# A nanobody against the serine face of an acyl carrier protein

A serine at the start of a helix is the landmark of this site on a bacterial acyl carrier protein. Acidic side chains lie beside it, and a largely nonpolar stretch of helical surface runs alongside. The binder is a 122-residue nanobody. All structures here are models, and every effect on binding is predicted from them, with nothing measured.

Target: MTNLTRDDVLQTVRRLIVEVVGDDLDMTGPIELATSFGRDLELESIEFVALAEKLQQHYGDAVDFTAWLADKDLDEIIALTVGDLVEYIAACRS

Starting nanobody: QVQLVESGGGVVQAGGSLRLSCAASGSLSDSLILAWYRQAPGNVRRLVAAIEILLRSINYEDSVRGRFTISRDNAENTVSLQMNSLKPEDTAIYYCNVFYVNRGPRRLEESWGQGTQVTVSS

Backbone model:
């Protein structure tokens, strides 16, 4: 898996996070691989689901976010980072 | 799919209390959101209180904060809403809502109850 592939995925994830969160995100710092969805972005569960749906639509059948989440316990879901998501998508595309 | 049944609604005087209960047909341990919504006549359904697993937090609509308490009991598969200091503007149909991981088909699913009427008279 190349850095360019991960960079493309990260850029897409960043764009879709902005679409979901809107104005509140403009008042936060940069979104990086270490950024936590819960702790740093403070996404409500419905916002996280909306992000997953947008990503599912973007990547189509190459990914299955509901299955990916269903394989995790709740503590793992709470601790998810942007990097975890980028890695999952990049792995599915390879 | 989890089925939800609300109970505990009724007519109460302003300043009174009610406890709503929502019984689930299955385990609530895989829930991402456990919530109560309400819909007053002529209005859209609005969030009242939610247990948010992802944020490890409990959120309340500003108008009910300090008066209402949401709780869950995983052993009994119930979510409850204790409503104190009730006001006429709390009059609405109250709906139980769960957003959860369904590990059988490996999908995220949402269930709603049919609602219970709460009427607060002055």
């Amino acid at each position: 898996m190349t850095n360019l592939t991960r960079d493309d995925v990260l850029q897409t994830v960043r764009r879709l996070i902005v679409e979901v969160v809107g104005d509140d995100l403009d008042m936060t710092g940069p979104i990086e691989l270490a950024t936590s969805f819960g702790r740093d972005l403070e996404l409500e569960s419905i916002e996280f689901v909306a992000l997953a749906e947008k990503l599912q639509q973007h990547y189509g059948d190459a990914v299955d976010f509901t299955a990916w989440l269903a394989d995790k316990d709740l503590d793992e879901i709470i601790a998810l980072t942007v990097g975890d998501l980028v890695e999952y998508i990049a792995a599915c595309r390879s | 799919q989890v089925q939800l049944v609300e109970s505990g609604g009724g007519v109460v005087q302003a300043g009174g209390s009610l406890r709503l209960s929502c019984a689930a047909s299955g385990s609530l341990s895989d829930s991402l959101i456990l919530a109560w919504y309400r819909q007053a006549p002529g209005n859209v359904r609005r969030l009242v209180a939610a247990i948010e697993i992802l944020l490890r937090s409990i959120n309340y609509e500003d108008s009910v904060r300090g008066r209402f308490t949401i709780s869950r009991d995983n052993a009994e598969n119930t979510v409850s809403l204790q409503m104190n200091s009730l006001k006429p503007e709390d009059t609405a149909i109250y709906y139980c809502n769960v957003f959860y991981v369904n590990r059988g088909p490996r999908r995220l699913e949402e269930s709603w109850g049919q609602g219970t009427q709460v009427t607060v008279s002055s």

Numbering runs sequentially along each chain, with no antibody scheme. At the start, the binder's CDR1 and CDR2 loops surround that serine, target Ser45, while CDR3 reaches target Val49 and the stretch from Thr66 to Lys72. Each round mutates the working design, the best so far, and is compared with it.

## CDR3 along the Thr66 helix

Where p.Arg103Lys/p.Leu108Phe is made, in round 1, the binder's predicted affinity climbs. Arg103 hydrogen bonds to the backbone of target Ala70 and Lys72, whereas the lysine simply rests against Ala70. Leu108 reaches only target Thr66, but the phenylalanine also covers Val49 and Leu69. A broad ring plausibly suits this nonpolar patch, though the pairing leaves the credit undivided. Both mutations enter the working design.

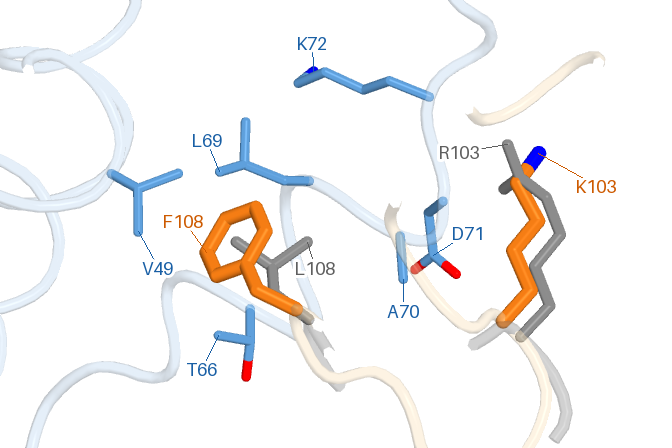
Binder p.Leu108Phe and p.Arg103Lys near target Val49, Thr66, Leu69, Ala70 and Lys72, with old side chains gray, new ones orange and target residues blue. Each close-up shows one of several predicted models, with close polar atoms joined by dashes; some don't hold up in repeat predictions, and the text doesn't count them.

## CDR2 around Ser45 and Ile78

In round 2, the predicted outcome of p.Arg56Ile is a loss of binding. Arg56 only grazes target Ile78. The isoleucine settles against it, but binder Ile53 loses its own contact there, so the packing merely changes hands. Removing a positive charge may also cost something against so acidic a target. Arg56 stays.

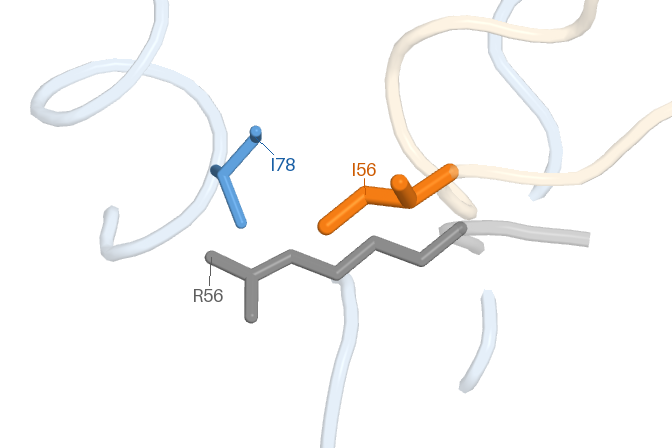
Binder p.Arg56Ile beside target Ile78.

Modelled affinity following p.Leu54Pro/p.Phe99Ile, round 3, decreases sharply. In the working design, Leu54 nestles among target Ser45, Phe48, Ile77 and Ile78, and Phe99 in CDR3 lies on Ile46 and Val49. The variant cannot be placed reliably on the target. Both replacements shrink a nonpolar side chain, and proline also constrains the backbone, so either could be responsible.

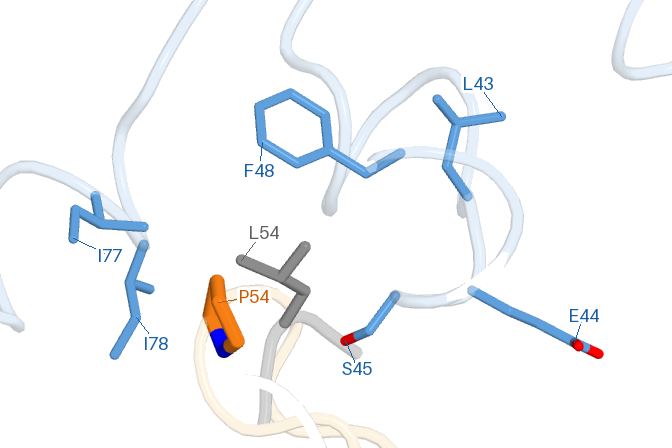
Binder p.Leu54Pro among target Ser45, Phe48, Ile77 and Ile78.

With the working design as the baseline, round 4's p.Glu52Asp greatly lowers predicted affinity. Glu52 lies against target Glu44 and Ser45, hydrogen bonding to both the side chain and the backbone of the serine. The aspartate variant yields no trustworthy complex. Since the charge is unchanged, the reach of glutamate's extra methylene seems to matter.

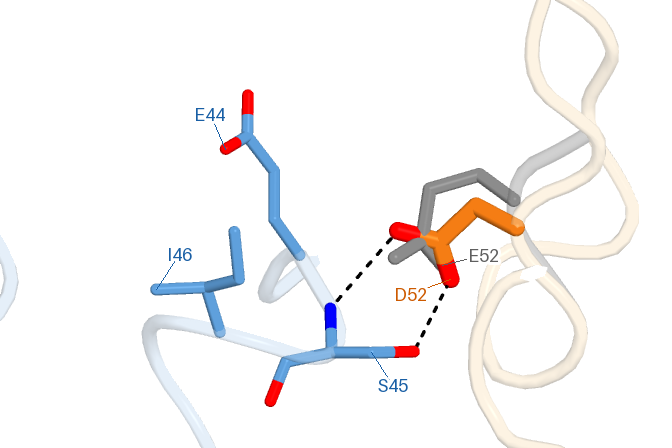
Binder p.Glu52Asp next to target Glu44, Ser45 and Ile46.

Where round 5 introduces p.Leu54Gln/p.Phe99Tyr, computed affinity falls steeply. Again no dependable binding mode emerges. Glutamine would bring an amide to the hydrophobic spot by target Phe48 and Ile77, and tyrosine would add a hydroxyl to the ring that lies on Ile46 and Val49. Burying polar groups without partners is costly, which could count against either.

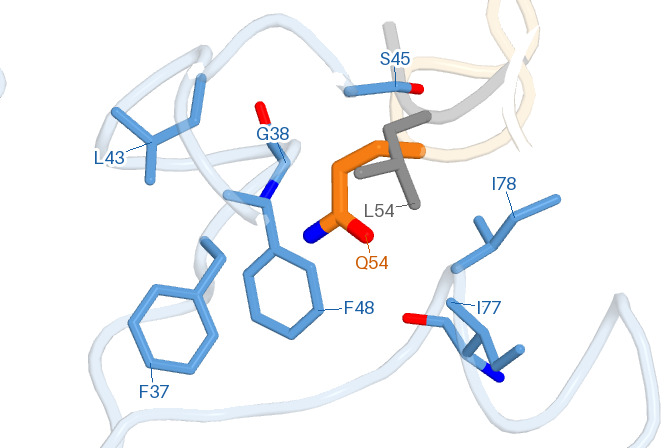
Binder p.Leu54Gln near target Leu43, Ser45, Phe48, Ile77 and Ile78.

The expected outcome of p.Leu55Ser in round 6 is weaker binding. Leu55 lies along the target loop formed by Glu42, Leu43 and Glu44, and with serine the model settles on no convincing placement. Even an acidic loop offers carbon surface, and serine is probably too small to cover it.

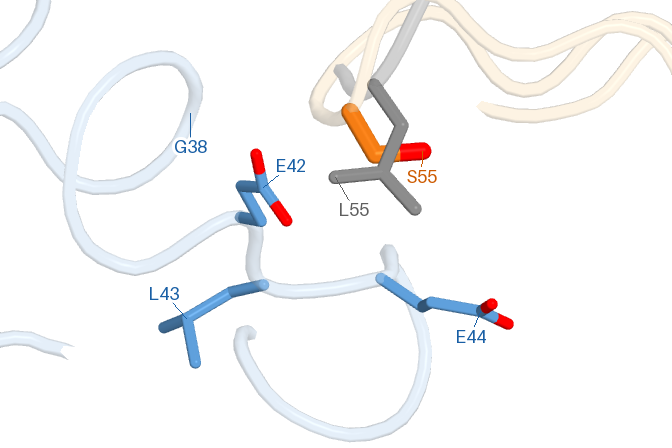
Binder p.Leu55Ser at target Glu42, Leu43 and Glu44.

## CDR3 at Ala70, CDR1 at Leu74

Predicted affinity following p.Val101Leu, round 7, is about maintained. Valine touches target Ala70, and the longer leucine adds Leu69, while binder Lys103 gains a hydrogen bond to the Ala70 backbone. However, binder Phe108 lets go of Leu69, and CDR2 loses contacts with target Ile77 and Ile78. Gains and losses appear to cancel, and Val101 is kept.

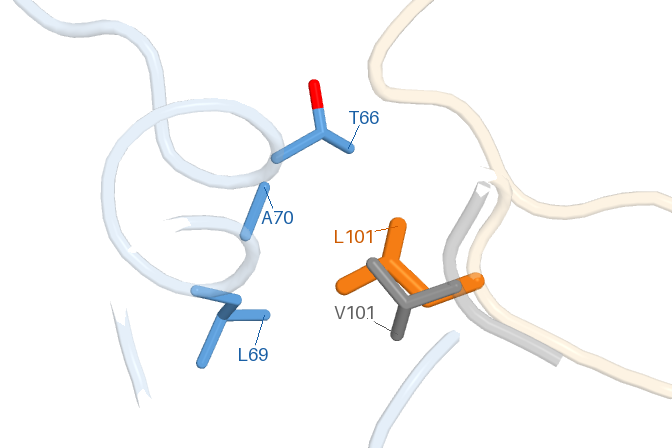
Binder p.Val101Leu beside target Thr66, Leu69 and Ala70.

Against the same baseline, p.Ser31Tyr in round 8 lowers predicted affinity by a wide margin. Ser31, in CDR1, barely brushes target Leu74, and the tyrosine variant has no reliable bound structure. So faint a contact does not explain the result, although a bulky ring might disturb the loop's shape.

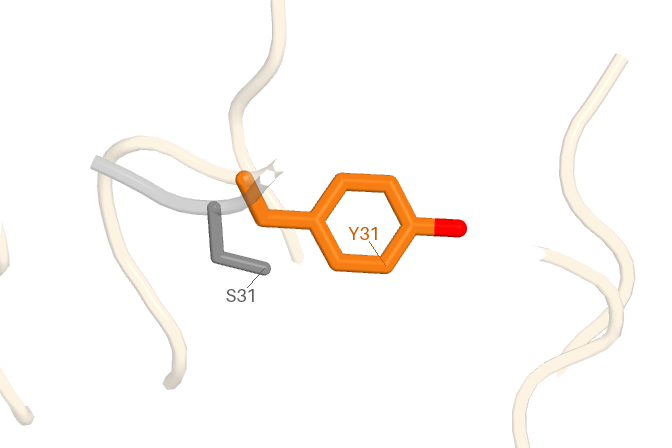
Binder p.Ser31Tyr, with no target residue close enough to be drawn.

## The rim from Thr66 to Ile78

Where p.Ile53Asn is made, in round 9, modelled affinity climbs steeply. Ile53 in CDR2 contacts target Leu74 and Ile78, and asparagine keeps only Leu74. Binder Phe99 also loses target Ile46. The gains come from neighbours: binder Asp30 now meets target Asp73 and hydrogen bonds to the Leu74 backbone, and binder Arg56 forms a salt bridge with target Asp75. The more polar residue may let both loops settle against this charged rim. Asn53 joins the working design.

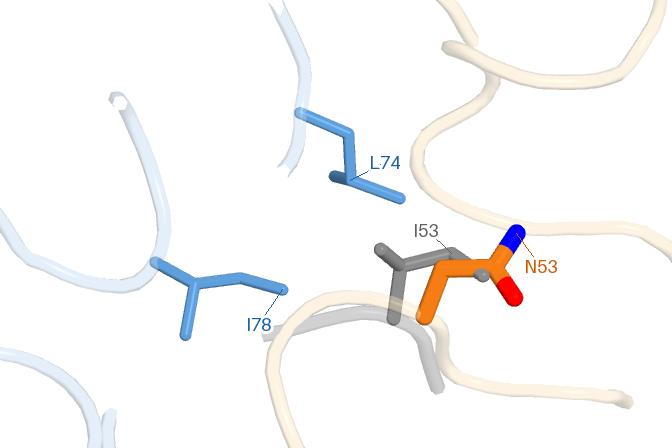
Binder p.Ile53Asn near target Leu74 and Ile78.

The predicted outcome of round 10, p.Arg106Pro, is a gain in binding. Arg106 in CDR3 lies on target Ala67 and Ala70, hydrogen bonds to the Ala67 backbone and pairs with Asp71. Proline gives up that hydrogen bond and the salt bridge, but keeps the position's main-chain hydrogen bond to Thr66 and sits against Thr66 and Ala67. Binder Val101 now reaches target Leu69, and Arg56 leans on Ile78. A stiffer loop may be worth more than an exposed ion pair. Pro106 is carried forward.

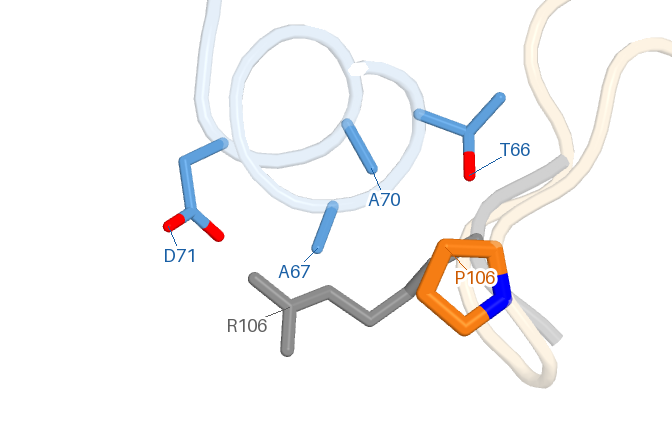
Binder p.Arg106Pro by target Thr66, Ala67, Ala70 and Asp71.

## CDR1 and CDR2 between Glu42 and Asp75

Computed affinity following p.Asp30Ile/p.Glu52Asp, round 11, decreases. Ile30 still touches target Asp73, but its side chain cannot hydrogen bond, and the link to the Leu74 backbone goes. Asp52 this time retains the hydrogen bonds to target Ser45 while losing contact with Glu44. The salt bridge from binder Arg56 to target Asp75 also disappears. Aspartate can therefore reach the serine, perhaps at a cost to the surrounding fit, but the two mutations cannot be separated here.

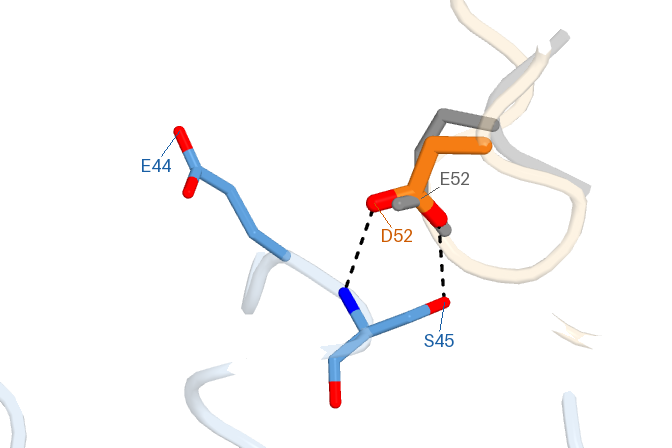
Binder p.Glu52Asp at target Glu44 and Ser45.

With the current working design as the baseline, p.Leu55Ser in round 12 lowers predicted affinity. Serine holds on to target Glu42 but misses Leu43 and Glu44. Binder Leu54 trades target Ser45 for Gly38 and Leu43, binder Leu32 loses its main-chain hydrogen bond to Ser45, and the Arg56 salt bridge breaks. Together with round 6, this suggests that Leu55 helps position the neighbouring residues.

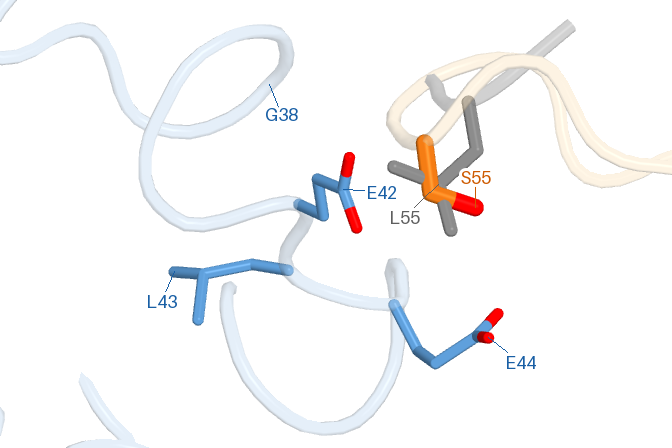
Binder p.Leu55Ser along target Gly38, Glu42, Leu43 and Glu44.

Where round 13 makes p.Leu54Val/p.Asn102Asp, expected affinity drops heavily. Leu54 fits against target Ser45, Phe48 and Ile77, whereas the shorter valine only skims Leu43, Ser45, Leu74 and Ile78. Binder Arg56 also comes off Ile78. Position 102 hardly reaches target Ala70 in either form. Lost packing is the visible change, but the added negative charge could contribute.

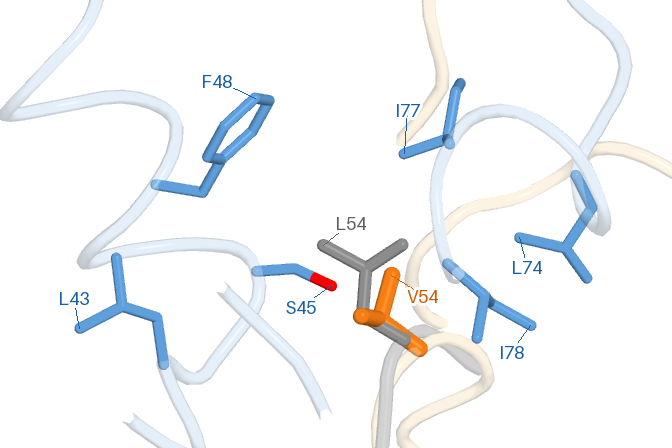
Binder p.Leu54Val among target Leu43, Ser45, Phe48, Leu74, Ile77 and Ile78.

## The nonpolar strip from Ile46 to Leu69

The modelled outcome of p.Val101Leu in round 14 is no real change in binding. Leucine adds target Thr66 to valine's contacts with Leu69 and Ala70. Meanwhile binder Phe108 loses Ala52 and Leu69, and Arg56 loses Ile78. As in round 7, positions 101 and 108 seem to compete for the same surface. Valine stays.

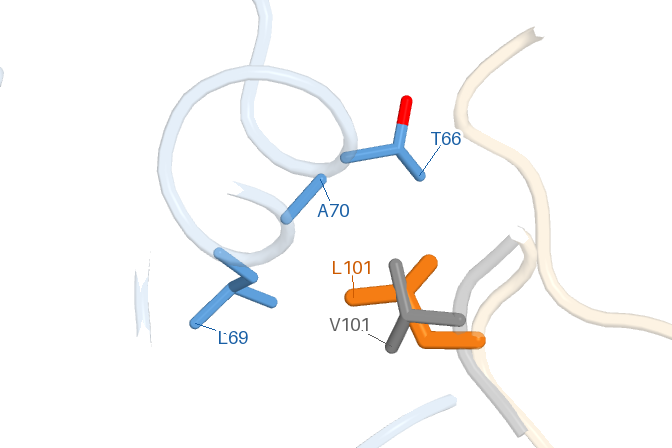
Binder p.Val101Leu against target Thr66, Leu69 and Ala70.

Predicted affinity following p.Asp30Asn/p.Ile33Glu, round 15, decreases greatly. Asn30 preserves aspartate's contact with target Asp73 and its hydrogen bond to the Leu74 backbone. Ile33 in CDR1 rests on target Ser45 and Ile46, but glutamate scarcely reaches the serine and leaves Ile46. Putting a charge at that nonpolar contact is the likelier cause, though neither mutation is tested alone.

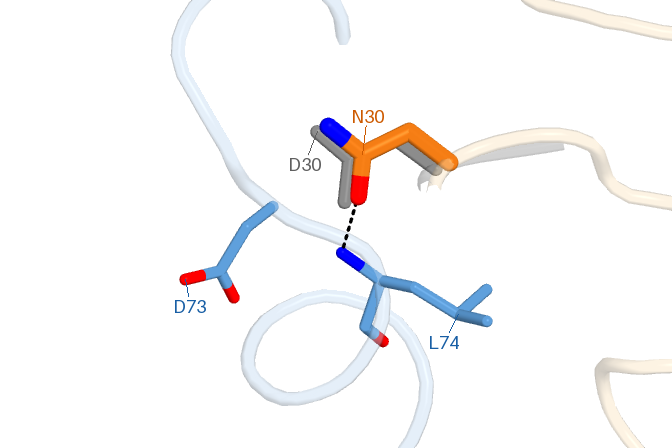
Binder p.Asp30Asn beside target Asp73 and Leu74.

Relative to the working design, p.Lys103Asp/p.Phe108Leu in round 16 sharply lowers computed affinity. Lys103 donates a hydrogen bond to the backbone of target Ala70, and Phe108 spans Val49, Ala52, Thr66 and Leu69. The variant finds no credible position. Aspartate cannot act as that donor and brings negative charge near target Asp71, while leucine covers less surface. The starting design does dock with Leu108, so the missing ring may be only part of the reason.

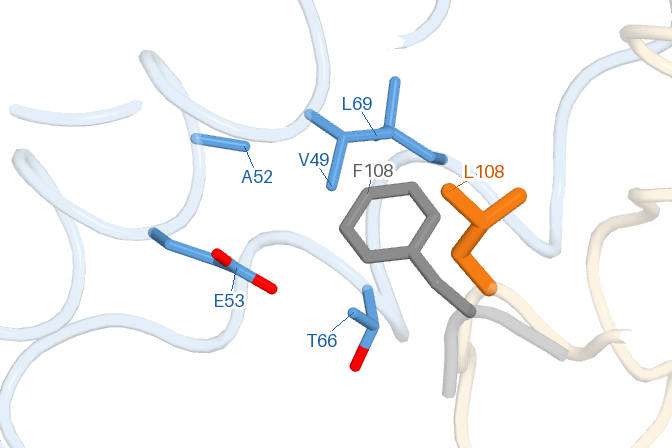
Binder p.Phe108Leu near target Val49, Ala52, Thr66 and Leu69, with the variant laid onto the earlier design's pose.

Where p.Phe108Arg is made, in round 17, predicted affinity plunges. No reliable complex is obtained once the ring over target Val49, Ala52, Thr66 and Leu69 is replaced. Arginine is large and target Glu53 is nearby, yet this patch apparently needs a nonpolar side chain.

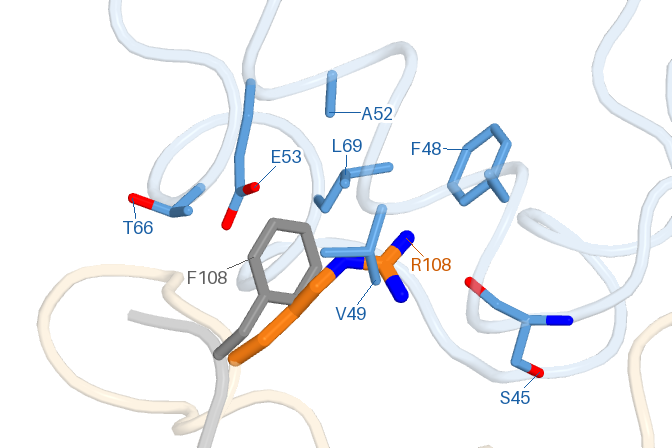
Binder p.Phe108Arg near target Val49, Ala52, Glu53, Thr66 and Leu69, with the variant laid onto the earlier design's pose.

## The interface as a whole

The best design is the one from round 10, carrying p.Ile53Asn/p.Arg103Lys/p.Arg106Pro/p.Leu108Phe. It is predicted to bind far better than the start, and its interface is modelled with confidence.

Final nanobody: QVQLVESGGGVVQAGGSLRLSCAASGSLSDSLILAWYRQAPGNVRRLVAAIENLLRSINYEDSVRGRFTISRDNAENTVSLQMNSLKPEDTAIYYCNVFYVNKGPPRFEESWGQGTQVTVSS

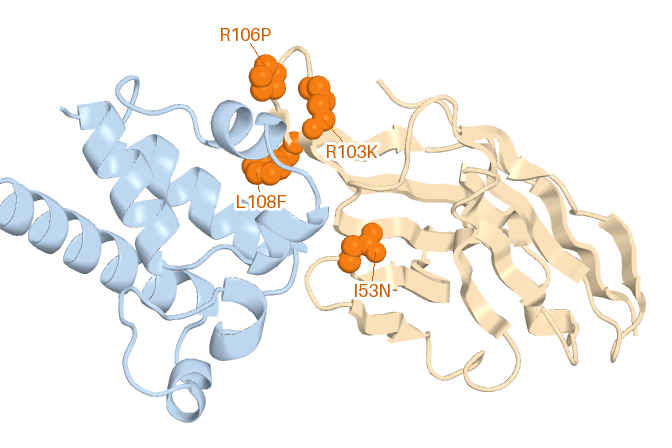
The whole final complex, with the target pale blue, the binder pale orange and side chains that differ from the start as orange spheres.

At target Ser45, the predictions favor hydrogen bonds from binder Glu52 and the Leu32 backbone, surrounded by hydrophobic side chains. Ile33 covers target Ile46, Leu54 fits against Phe48 and Ile77, and Leu55 lines the loop from Glu42 to Glu44. Along the nonpolar strip, they favor Phe108 across target Val49, Thr66 and Leu69, supported by Phe99 and by valine or leucine at 101. The evidence for positions 33, 54 and 99 comes only from paired mutations.

At the rim, the predictions favor polar residues and a compact turn: Asn53, a hydrogen-bonding side chain at 30 facing the target's Leu74 backbone, Arg56 paired with target Asp75, Lys103 at the Ala70 backbone, and Pro106 against Thr66 and Ala67. They argue against shortening binder residues 52, 54 or 55, placing tyrosine at 31, or putting charge on the nonpolar contacts at 33 and 108. Extra packing that only displaces a neighbour's contact brings no predicted gain.